# Stepwise side-chain swaps in a nanobody modelled against UPF0223 protein lmo1058

The target was the bacterial UPF0223 protein lmo1058.

Target sequence: MEYSYPLNPDWTTEEMTIVVQFLEAIERAYEKGIDTLELKEKYRAFKQVVPAKGEEKRIGIDFEKASGYSAYKVMQLVKNATTSKIKMQP

Starting nanobody, numbered sequentially rather than by an antibody scheme: QVQLVESGGGLVQAGGSLRLSCAASGFTFSLDAMAWFRRAPGKEREFVAAIIFMGDPAFYTDSVKGRFTISRDHAKNTVSLQMNSLRPEDTAVYYCAAMERVLGLGREERYDYWGQGTRVTVSA

Structure prediction before any mutation:
Amino acid sequence: MEYSYPLNPDWTTEEMTIVVQFLEAIERAYEKGIDTLELKEKYRAFKQVVPAKGEEKRIGIDFEKASGYSAYKVMQLVKNATTSKIKMQP
Amino acid sequence: QVQLVESGGGLVQAGGSLRLSCAASGFTFSLDAMAWFRRAPGKEREFVAAIIFMGDPAFYTDSVKGRFTISRDHAKNTVSLQMNSLRPEDTAVYYCAAMERVLGLGREERYDYWGQGTRVTVSA
Repeated sequence: MEYSYPLNPDWTTEEMTIVVQFLEAIERAYEKGIDTLELKEKYRAFKQVVPAKGEEKRIGIDFEKASGYSAYKVMQLVKNATTSKIKMQP
Repeated sequence: QVQLVESGGGLVQAGGSLRLSCAASGFTFSLDAMAWFRRAPGKEREFVAAIIFMGDPAFYTDSVKGRFTISRDHAKNTVSLQMNSLRPEDTAVYYCAAMERVLGLGREERYDYWGQGTRVTVSA
């Protein structure tokens, strides 16, 4: 199965960087864990590139198909987090 | 099907600069990203920097941000790593790597092709 990051060719280089940095942060949350504030900052930047909720959902679904990682579940955990670190369970 | 050849390694004083190059040949049109990894003595190979061929966004491990710059020469199928403000802890063998499918930029097992490595030594 050949998957990649769900990049939009209409994004600028900076926008692509921001989106990939957010998706990499989701990967880190599943793999080694990531600082809660860092993840929040990455998500804020991502929302500036992808403000529409429909597009955000589509990117999350495509990324989960490619990686097995759910951006939605990670961000739900962040909303309820009282800890300094986010680490998703396998 | 794709061959990667690194060059530009050597000995340099702390605070100095080096520029590494990686030339790709063969079926290079199948590549969507290239990266640099490094292996310091006694340590496992670690991610340094990557560039995605769609739009050329660049990504770095935290310890090299602001000091290293990855760039791509589209005409020559060459990716370079400009390393400034070098420190003794940057001493390592640097490997060029490439992947056909861009996912997990920092995961070495995702890379389909690897060069032989070029040695960088940074003396105090």

All structures and outcomes described here were computed, not measured in an assay.

## 1. Leu103Glu and Leu105Val

The Leu103Glu and Leu105Val swaps in CDR3 greatly reduced predicted affinity relative to the starting design and were discarded. Leu103 had rested against target Ser4, Tyr5, Phe63, Ala66 and Ser67, and Leu105 against Tyr5. Afterwards, the nanobody could not be placed reliably. A charge in this largely nonpolar patch was a plausible cause, although shortening residue 105 may also have contributed.

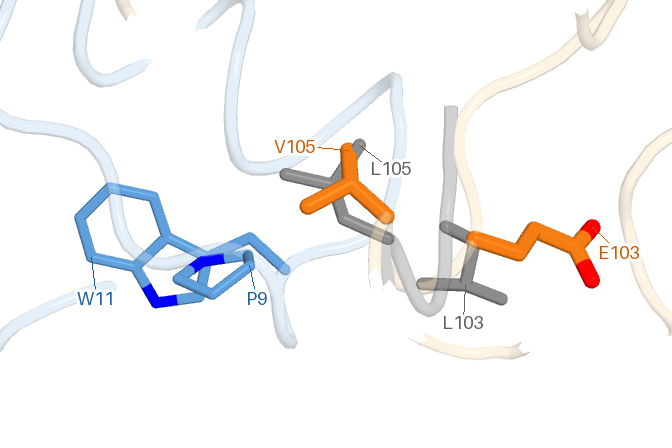
Leu103Glu and Leu105Val, with the old binder laid onto the new pose, showing old side chains in gray, new ones in orange, and target Pro9 and Trp11 in blue. The close-ups each come from a single predicted structure, whose polar contacts are dashed; only those that persist from model to model count as bonds in the text.

## 2. Gly55Glu and Pro57Ala

With Gly55Glu and Pro57Ala in CDR2, modelled binding deteriorated sharply versus the starting design, which was retained. The Gly55 backbone had hydrogen-bonded to target Thr13, while Pro57 lay against Thr13, Met16 and Thr17. The variant had no dependable binding geometry. Glycine permits unusual backbone angles and proline restricts them, so either swap might have disturbed the shape of the loop.

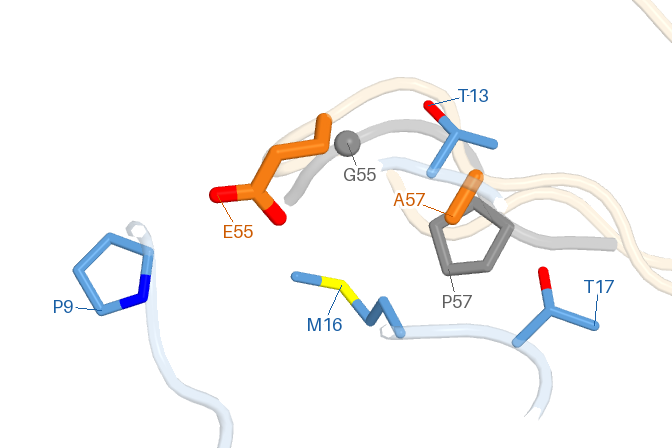
Gly55Glu and Pro57Ala, with target Pro9, Thr13, Met16 and Thr17.

## 3. Asp32Glu

In terms of predicted binding, Asp32Glu in CDR1 was a large improvement over the starting design and was carried forward. Aspartate had made no steady contact, whereas glutamate formed a hydrogen bond with target Ser4. Because the charge was unchanged, the likely benefit was reach, with the extra methylene bringing the carboxylate within range of its partner.

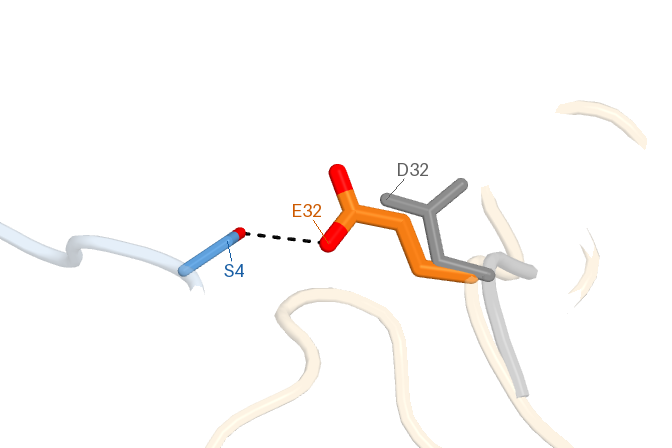
Asp32Glu, with target Ser4.

## 4. Arg101Tyr and Leu103Val

The computed result for Arg101Tyr with Leu103Val, both in CDR3, was a loss against the best design so far, and neither was kept. Tyr101 preserved the arginine's contact with target Glu2 and added Tyr3. Val103 touched target Ser4 and Tyr5 but no longer reached Phe63, Ala66 or Ser67. That lost packing could explain the result, although the swaps were not tested separately.

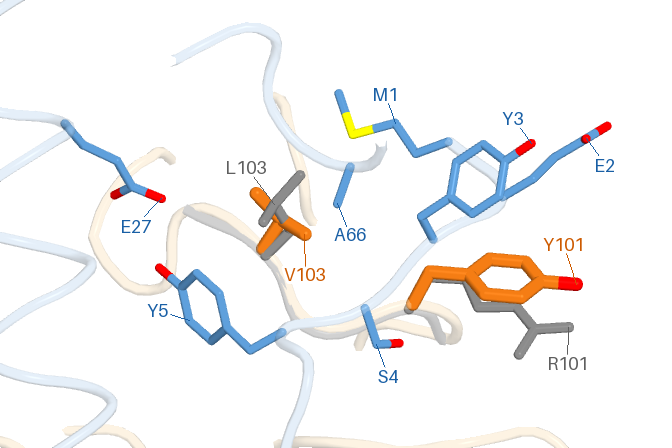
Arg101Tyr and Leu103Val, with target residues including Glu2, Tyr3, Ser4, Tyr5 and Ala66.

## 5. Ile52Tyr

Given Ile52Tyr in CDR2, the variant was expected to fall far short of the best design so far in binding, and it was set aside. Ile52 had made nonpolar contacts with target Leu7 and Val20. With tyrosine, no trustworthy arrangement of the complex emerged. The long, hydroxyl-bearing ring may have been too bulky for this site.

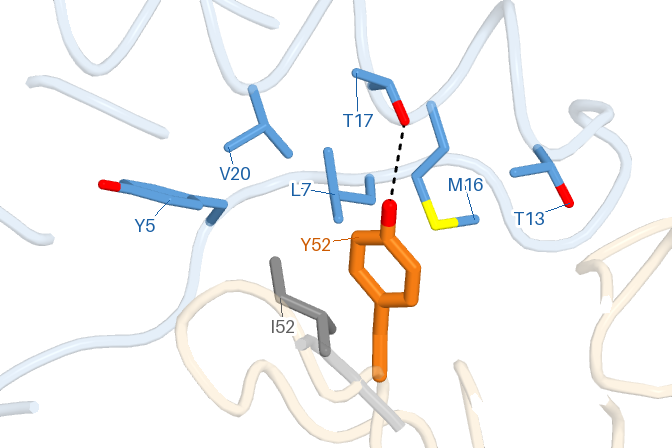
Ile52Tyr, with target residues including Tyr5, Leu7, Met16 and Val20.

## 6. Gly106Arg

The predicted consequence of Gly106Arg for complex formation was a gain, and this CDR3 swap joined Glu32 in the best design so far. Glycine had made no persistent contact with the target. Arginine lay against target Glu24 and formed a salt bridge with it, suggesting that a long, positive side chain could exploit an acidic group that glycine had left unused.

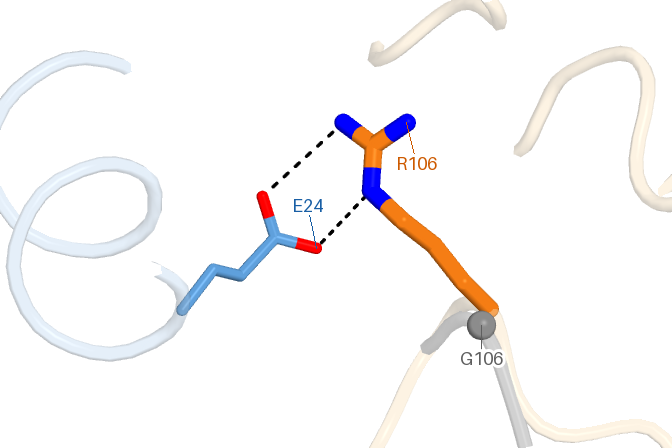
Gly106Arg, with target Glu24.

## 7. Phe59Thr

The Phe59Thr swap in CDR2 greatly reduced predicted affinity relative to the best design so far and was dropped. The phenyl ring had covered Thr17, Val20 and Gln21 along a target helix. Threonine instead touched and hydrogen-bonded to target Glu24, and binder Val102 lost its backbone hydrogen bond to target Ser4. The new polar contact apparently could not replace broad aromatic packing.

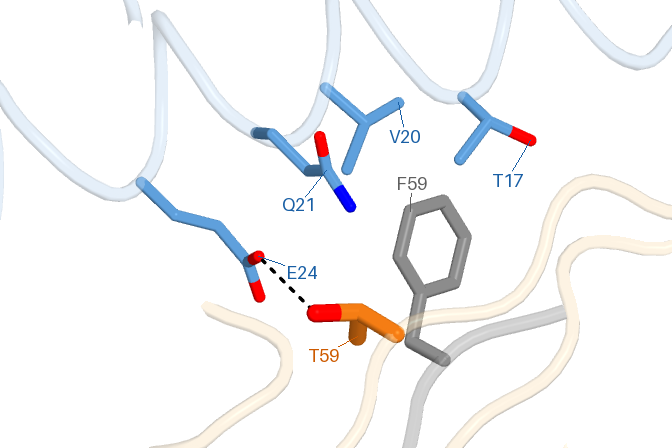
Phe59Thr, with target Thr17, Val20, Gln21 and Glu24.

## 8. Phe29Ser and Leu103Ile

With Phe29Ser in CDR1 and Leu103Ile in CDR3, modelled binding improved over the best design so far, and both swaps were carried forward. Residue 29 had no steady target contact in either form. Ile103 met the same target residues as leucine had: Tyr5, Phe63, Ala66 and Ser67. The contacts therefore did not explain the gain, and neither swap could be credited alone.

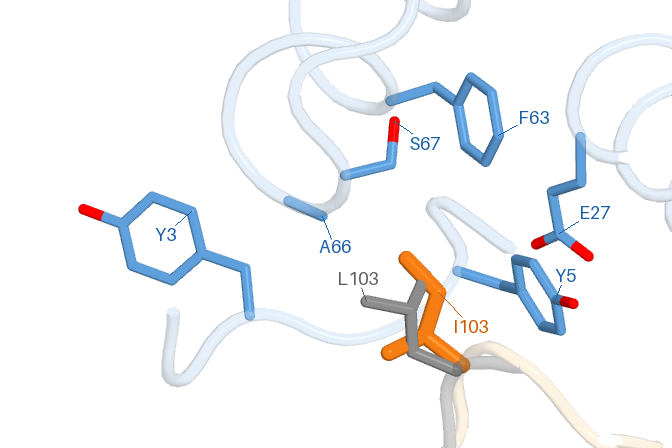
Leu103Ile, with target residues including Tyr5, Phe63, Ala66 and Ser67.

## 9. Glu32Ser

In terms of predicted binding, Glu32Ser in CDR1 was a setback from the best design so far, so glutamate stayed. The hydrogen bond to target Ser4 disappeared, and serine found no lasting contact in its place. Like the original aspartate, serine can form hydrogen bonds but was probably too short to do so here.

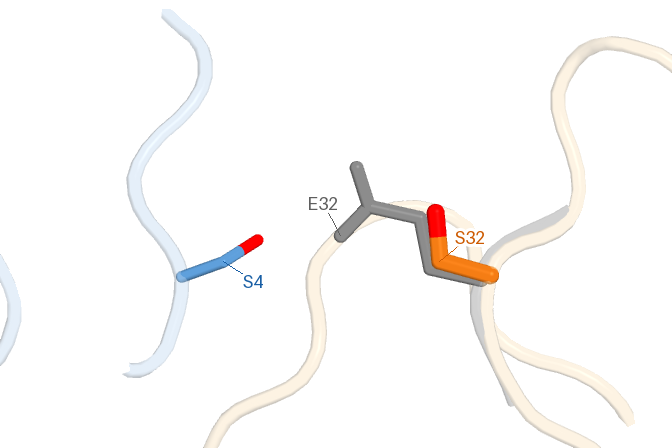
Glu32Ser, with target Ser4.

## 10. Ile52Glu

The computed result for Ile52Glu in CDR2 was a large loss against the best design so far, and the swap was rejected. Isoleucine had sat against target Leu7 and Val20, whereas the glutamate variant had no well-defined position on the target. Those hydrocarbon side chains offer a carboxylate nothing in exchange for the water it must shed, which probably made the swap costly.

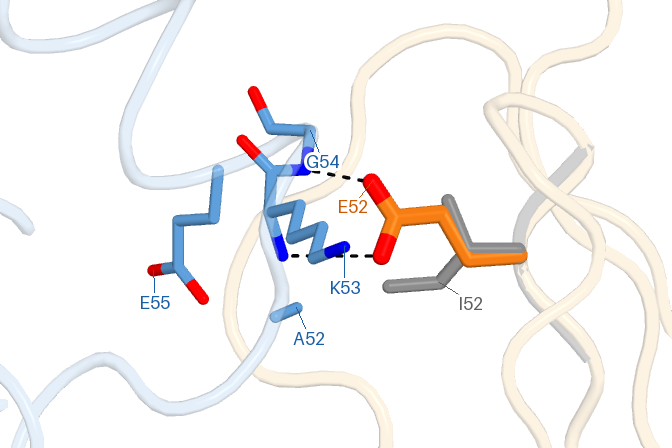
Ile52Glu, with the old binder laid onto the new pose and target Ala52, Lys53, Gly54 and Glu55 drawn.

## 11. Ile52Val

Given Ile52Val, the variant was expected to bind less well than the best design so far, and isoleucine was retained. Valine only grazed target Leu7 and lost Val20, although binder Arg110 gained a contact with target Met1. Valine is also nonpolar and branched but has one carbon fewer, so this CDR2 site appeared to need sufficient length as well as hydrophobicity.

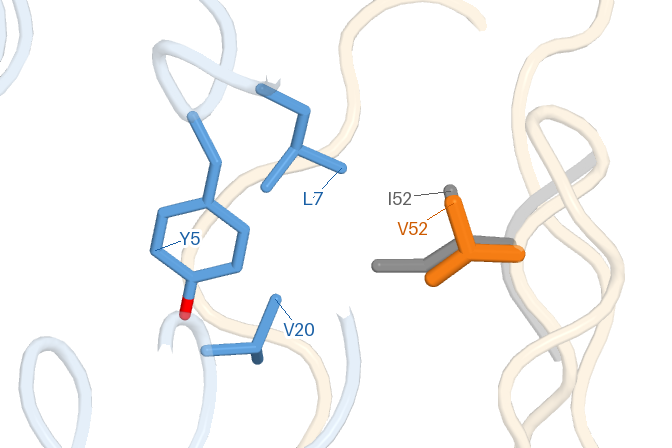
Ile52Val, with target Tyr5, Leu7 and Val20.

## 12. Phe59Leu and Arg107Ile

For Phe59Leu in CDR2 with Arg107Ile in CDR3, the predicted effect on complex formation was a large loss, leaving the best design so far unchanged. Leu59 touched target Gln21 and Glu24, giving up the ring's contacts with Thr17 and Val20. Ile107 lay against target Glu31 but could not reproduce the arginine's salt bridge to it. The nanobody also shifted on the target, and either swap could have been responsible.

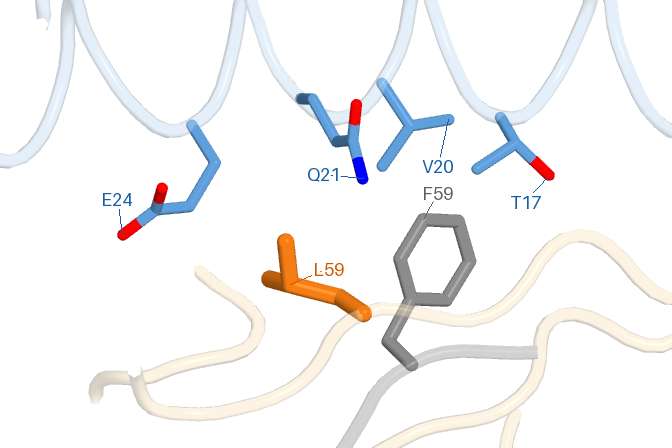
Phe59Leu, with target Thr17, Val20, Gln21 and Glu24.

## 13. Leu105Ser

The Leu105Ser swap in CDR3 lowered predicted affinity far below that of the best design so far and was not kept. Leucine had leaned on target Tyr5, whereas serine hydrogen-bonded to Glu24. Binder Ile52 also lost contact with target Leu7. As in step 7, trading nonpolar packing for a hydrogen bond to target Glu24 seemed to loosen other parts of the interface.

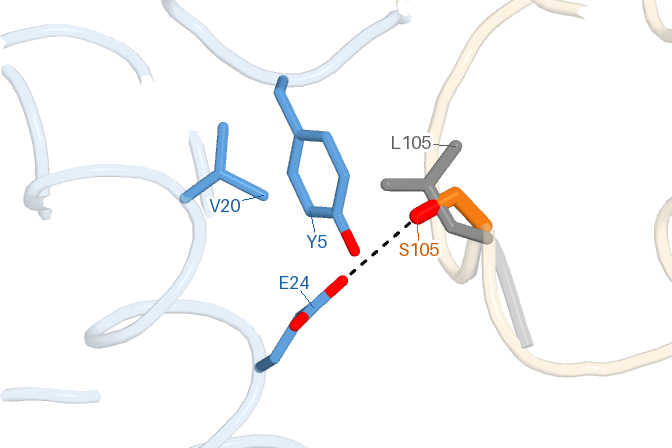
Leu105Ser, with target Tyr5, Val20 and Glu24.

## 14. Glu32Arg

With Glu32Arg in CDR1, modelled binding deteriorated versus the best design so far, and the swap was discarded. Arginine exchanged the hydrogen bond to target Ser4 for a salt bridge with Glu2 and contact with Tyr3. Meanwhile, binder Ile52 lost its packing against target Val20, as did binder Arg101 against target Glu2. These losses apparently outweighed the new charge pair.

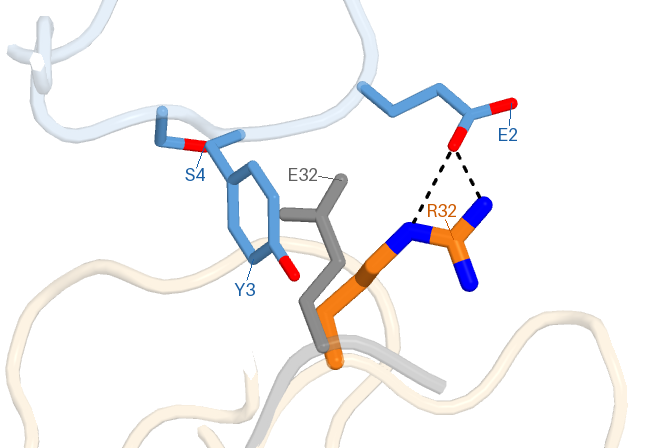
Glu32Arg, with target Glu2, Tyr3 and Ser4.

## 15. Ile103Val and Arg110Lys

In terms of predicted binding, Ile103Val with Arg110Lys was a decline from the best design so far, and neither CDR3 swap was retained. Val103 kept target Tyr5 and Ser67 and added Ser4, but lost Phe63 and Ala66. Residue 110 made no stable contact before or after. The resemblance to step 4 suggested that valine was too short, although its effect was again not isolated.

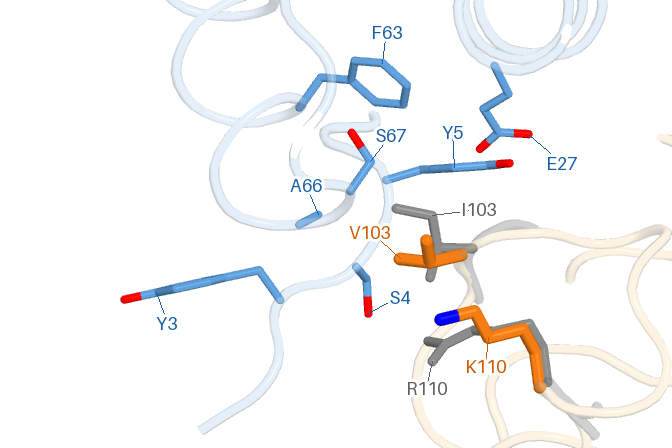
Ile103Val and Arg110Lys, with target residues including Ser4, Tyr5, Phe63, Ala66 and Ser67.

## 16. Val102Ile

The computed result for Val102Ile in CDR3 was a loss against the best design so far, so valine remained. Both residues touched target Tyr5, paired with it through backbone-to-backbone hydrogen bonding, and made a backbone hydrogen bond to Ser4. Isoleucine additionally lay against target Ser4. No contact was lost, leaving the outcome without a clear structural explanation.

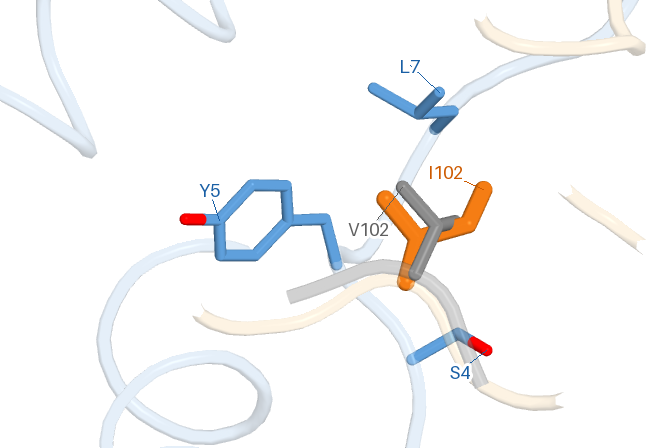
Val102Ile, with target Ser4, Tyr5 and Leu7.

## 17. Ile52Phe and Arg106Ala

Given Ile52Phe in CDR2 and Arg106Ala in CDR3, the variant was expected to bind far less well than the best design so far, and it was dropped. Phe52 kept target Val20 but exchanged Leu7 for Tyr3 and Tyr5. Ala106 lost the salt bridge and only brushed target Glu24.

Elsewhere, binder Pro57 gained contact with target Thr13, but binder Glu32 lost its hydrogen bond to target Ser4 and binder Arg101 its packing against target Glu2. Binder Asp62 and Lys65 also approached like charges on target Glu38 and Lys42, respectively. This widespread rearrangement could not be assigned to either swap alone.

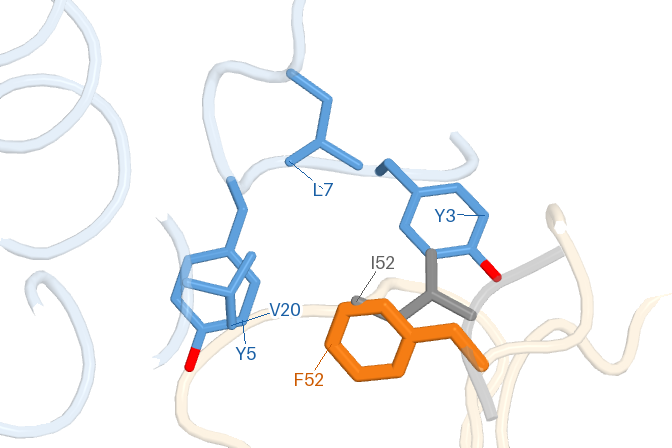
Ile52Phe, with target Tyr3, Tyr5, Leu7 and Val20.

## 18. Ile103Phe

The predicted consequence of Ile103Phe in CDR3 was poorer complex formation than with the best design so far, and isoleucine was kept. The ring retained target Tyr5, Phe63 and Ser67, added Tyr3 and Glu27, and lost Ala66. Binder Arg106 also lost its packing against target Glu24. The larger side chain reached farther but probably fitted less well.

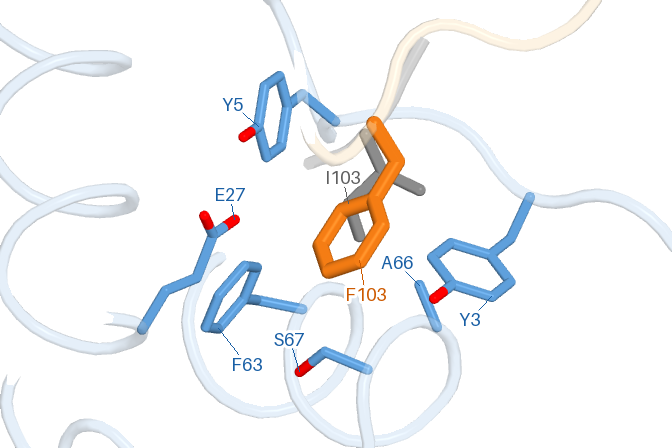
Ile103Phe, with target Tyr3, Tyr5, Glu27, Phe63, Ala66 and Ser67.

## Final design

The best design overall combined Phe29Ser, Asp32Glu, Leu103Ile and Gly106Arg. It was predicted to bind far better than the starting nanobody, and its interface was modelled with confidence.

Final sequence: QVQLVESGGGLVQAGGSLRLSCAASGFTSSLEAMAWFRRAPGKEREFVAAIIFMGDPAFYTDSVKGRFTISRDHAKNTVSLQMNSLRPEDTAVYYCAAMERVIGLRREERYDYWGQGTRVTVSA

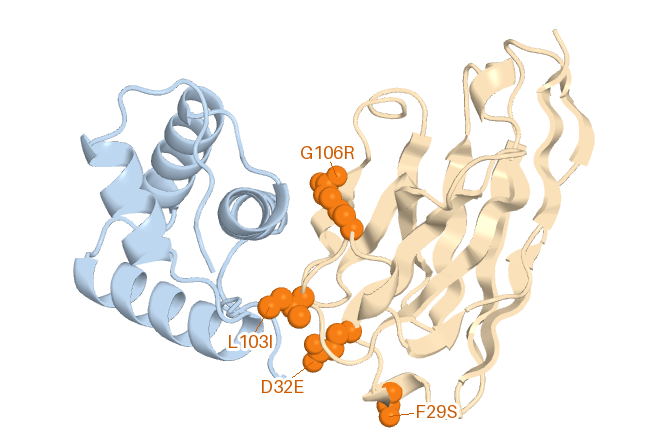
The whole final complex, with the target in pale blue, the binder in pale orange and the side chains that differ from the start as orange spheres.

## What the target wants from a binder

The predictions favored well-fitted nonpolar side chains at the core of the interface. In CDR2, these were Ile52 against target Leu7 and Val20, and aromatic Phe59 across target Thr17, Val20 and Gln21. Binder Met54, Gly55 and Pro57 completed this surface, although none was varied alone. In CDR3, isoleucine or leucine at 103 spanned target Tyr5, Phe63, Ala66 and Ser67. Binder Val102 and Leu105 also lay against target Tyr5, which was hydrogen-bonded by the backbones of binder Val102 and Gly104.

Around this core, the predictions favored charged side chains long enough to reach a partner: Glu32 for target Ser4 and Arg106 for target Glu24. Binder Arg107 paired with target Glu31, although its contribution was not isolated.

The predictions argued against smaller, aromatic or charged residues at binder position 52, small polar residues at 59 or 105, aspartate, serine or arginine at 32, isoleucine at 102, and phenylalanine at 103. Valine and glutamate at 103 also fared poorly, but appeared only in paired swaps. Overall, new hydrogen bonds and salt bridges were favored where they added to the existing packing and disfavored where they displaced it.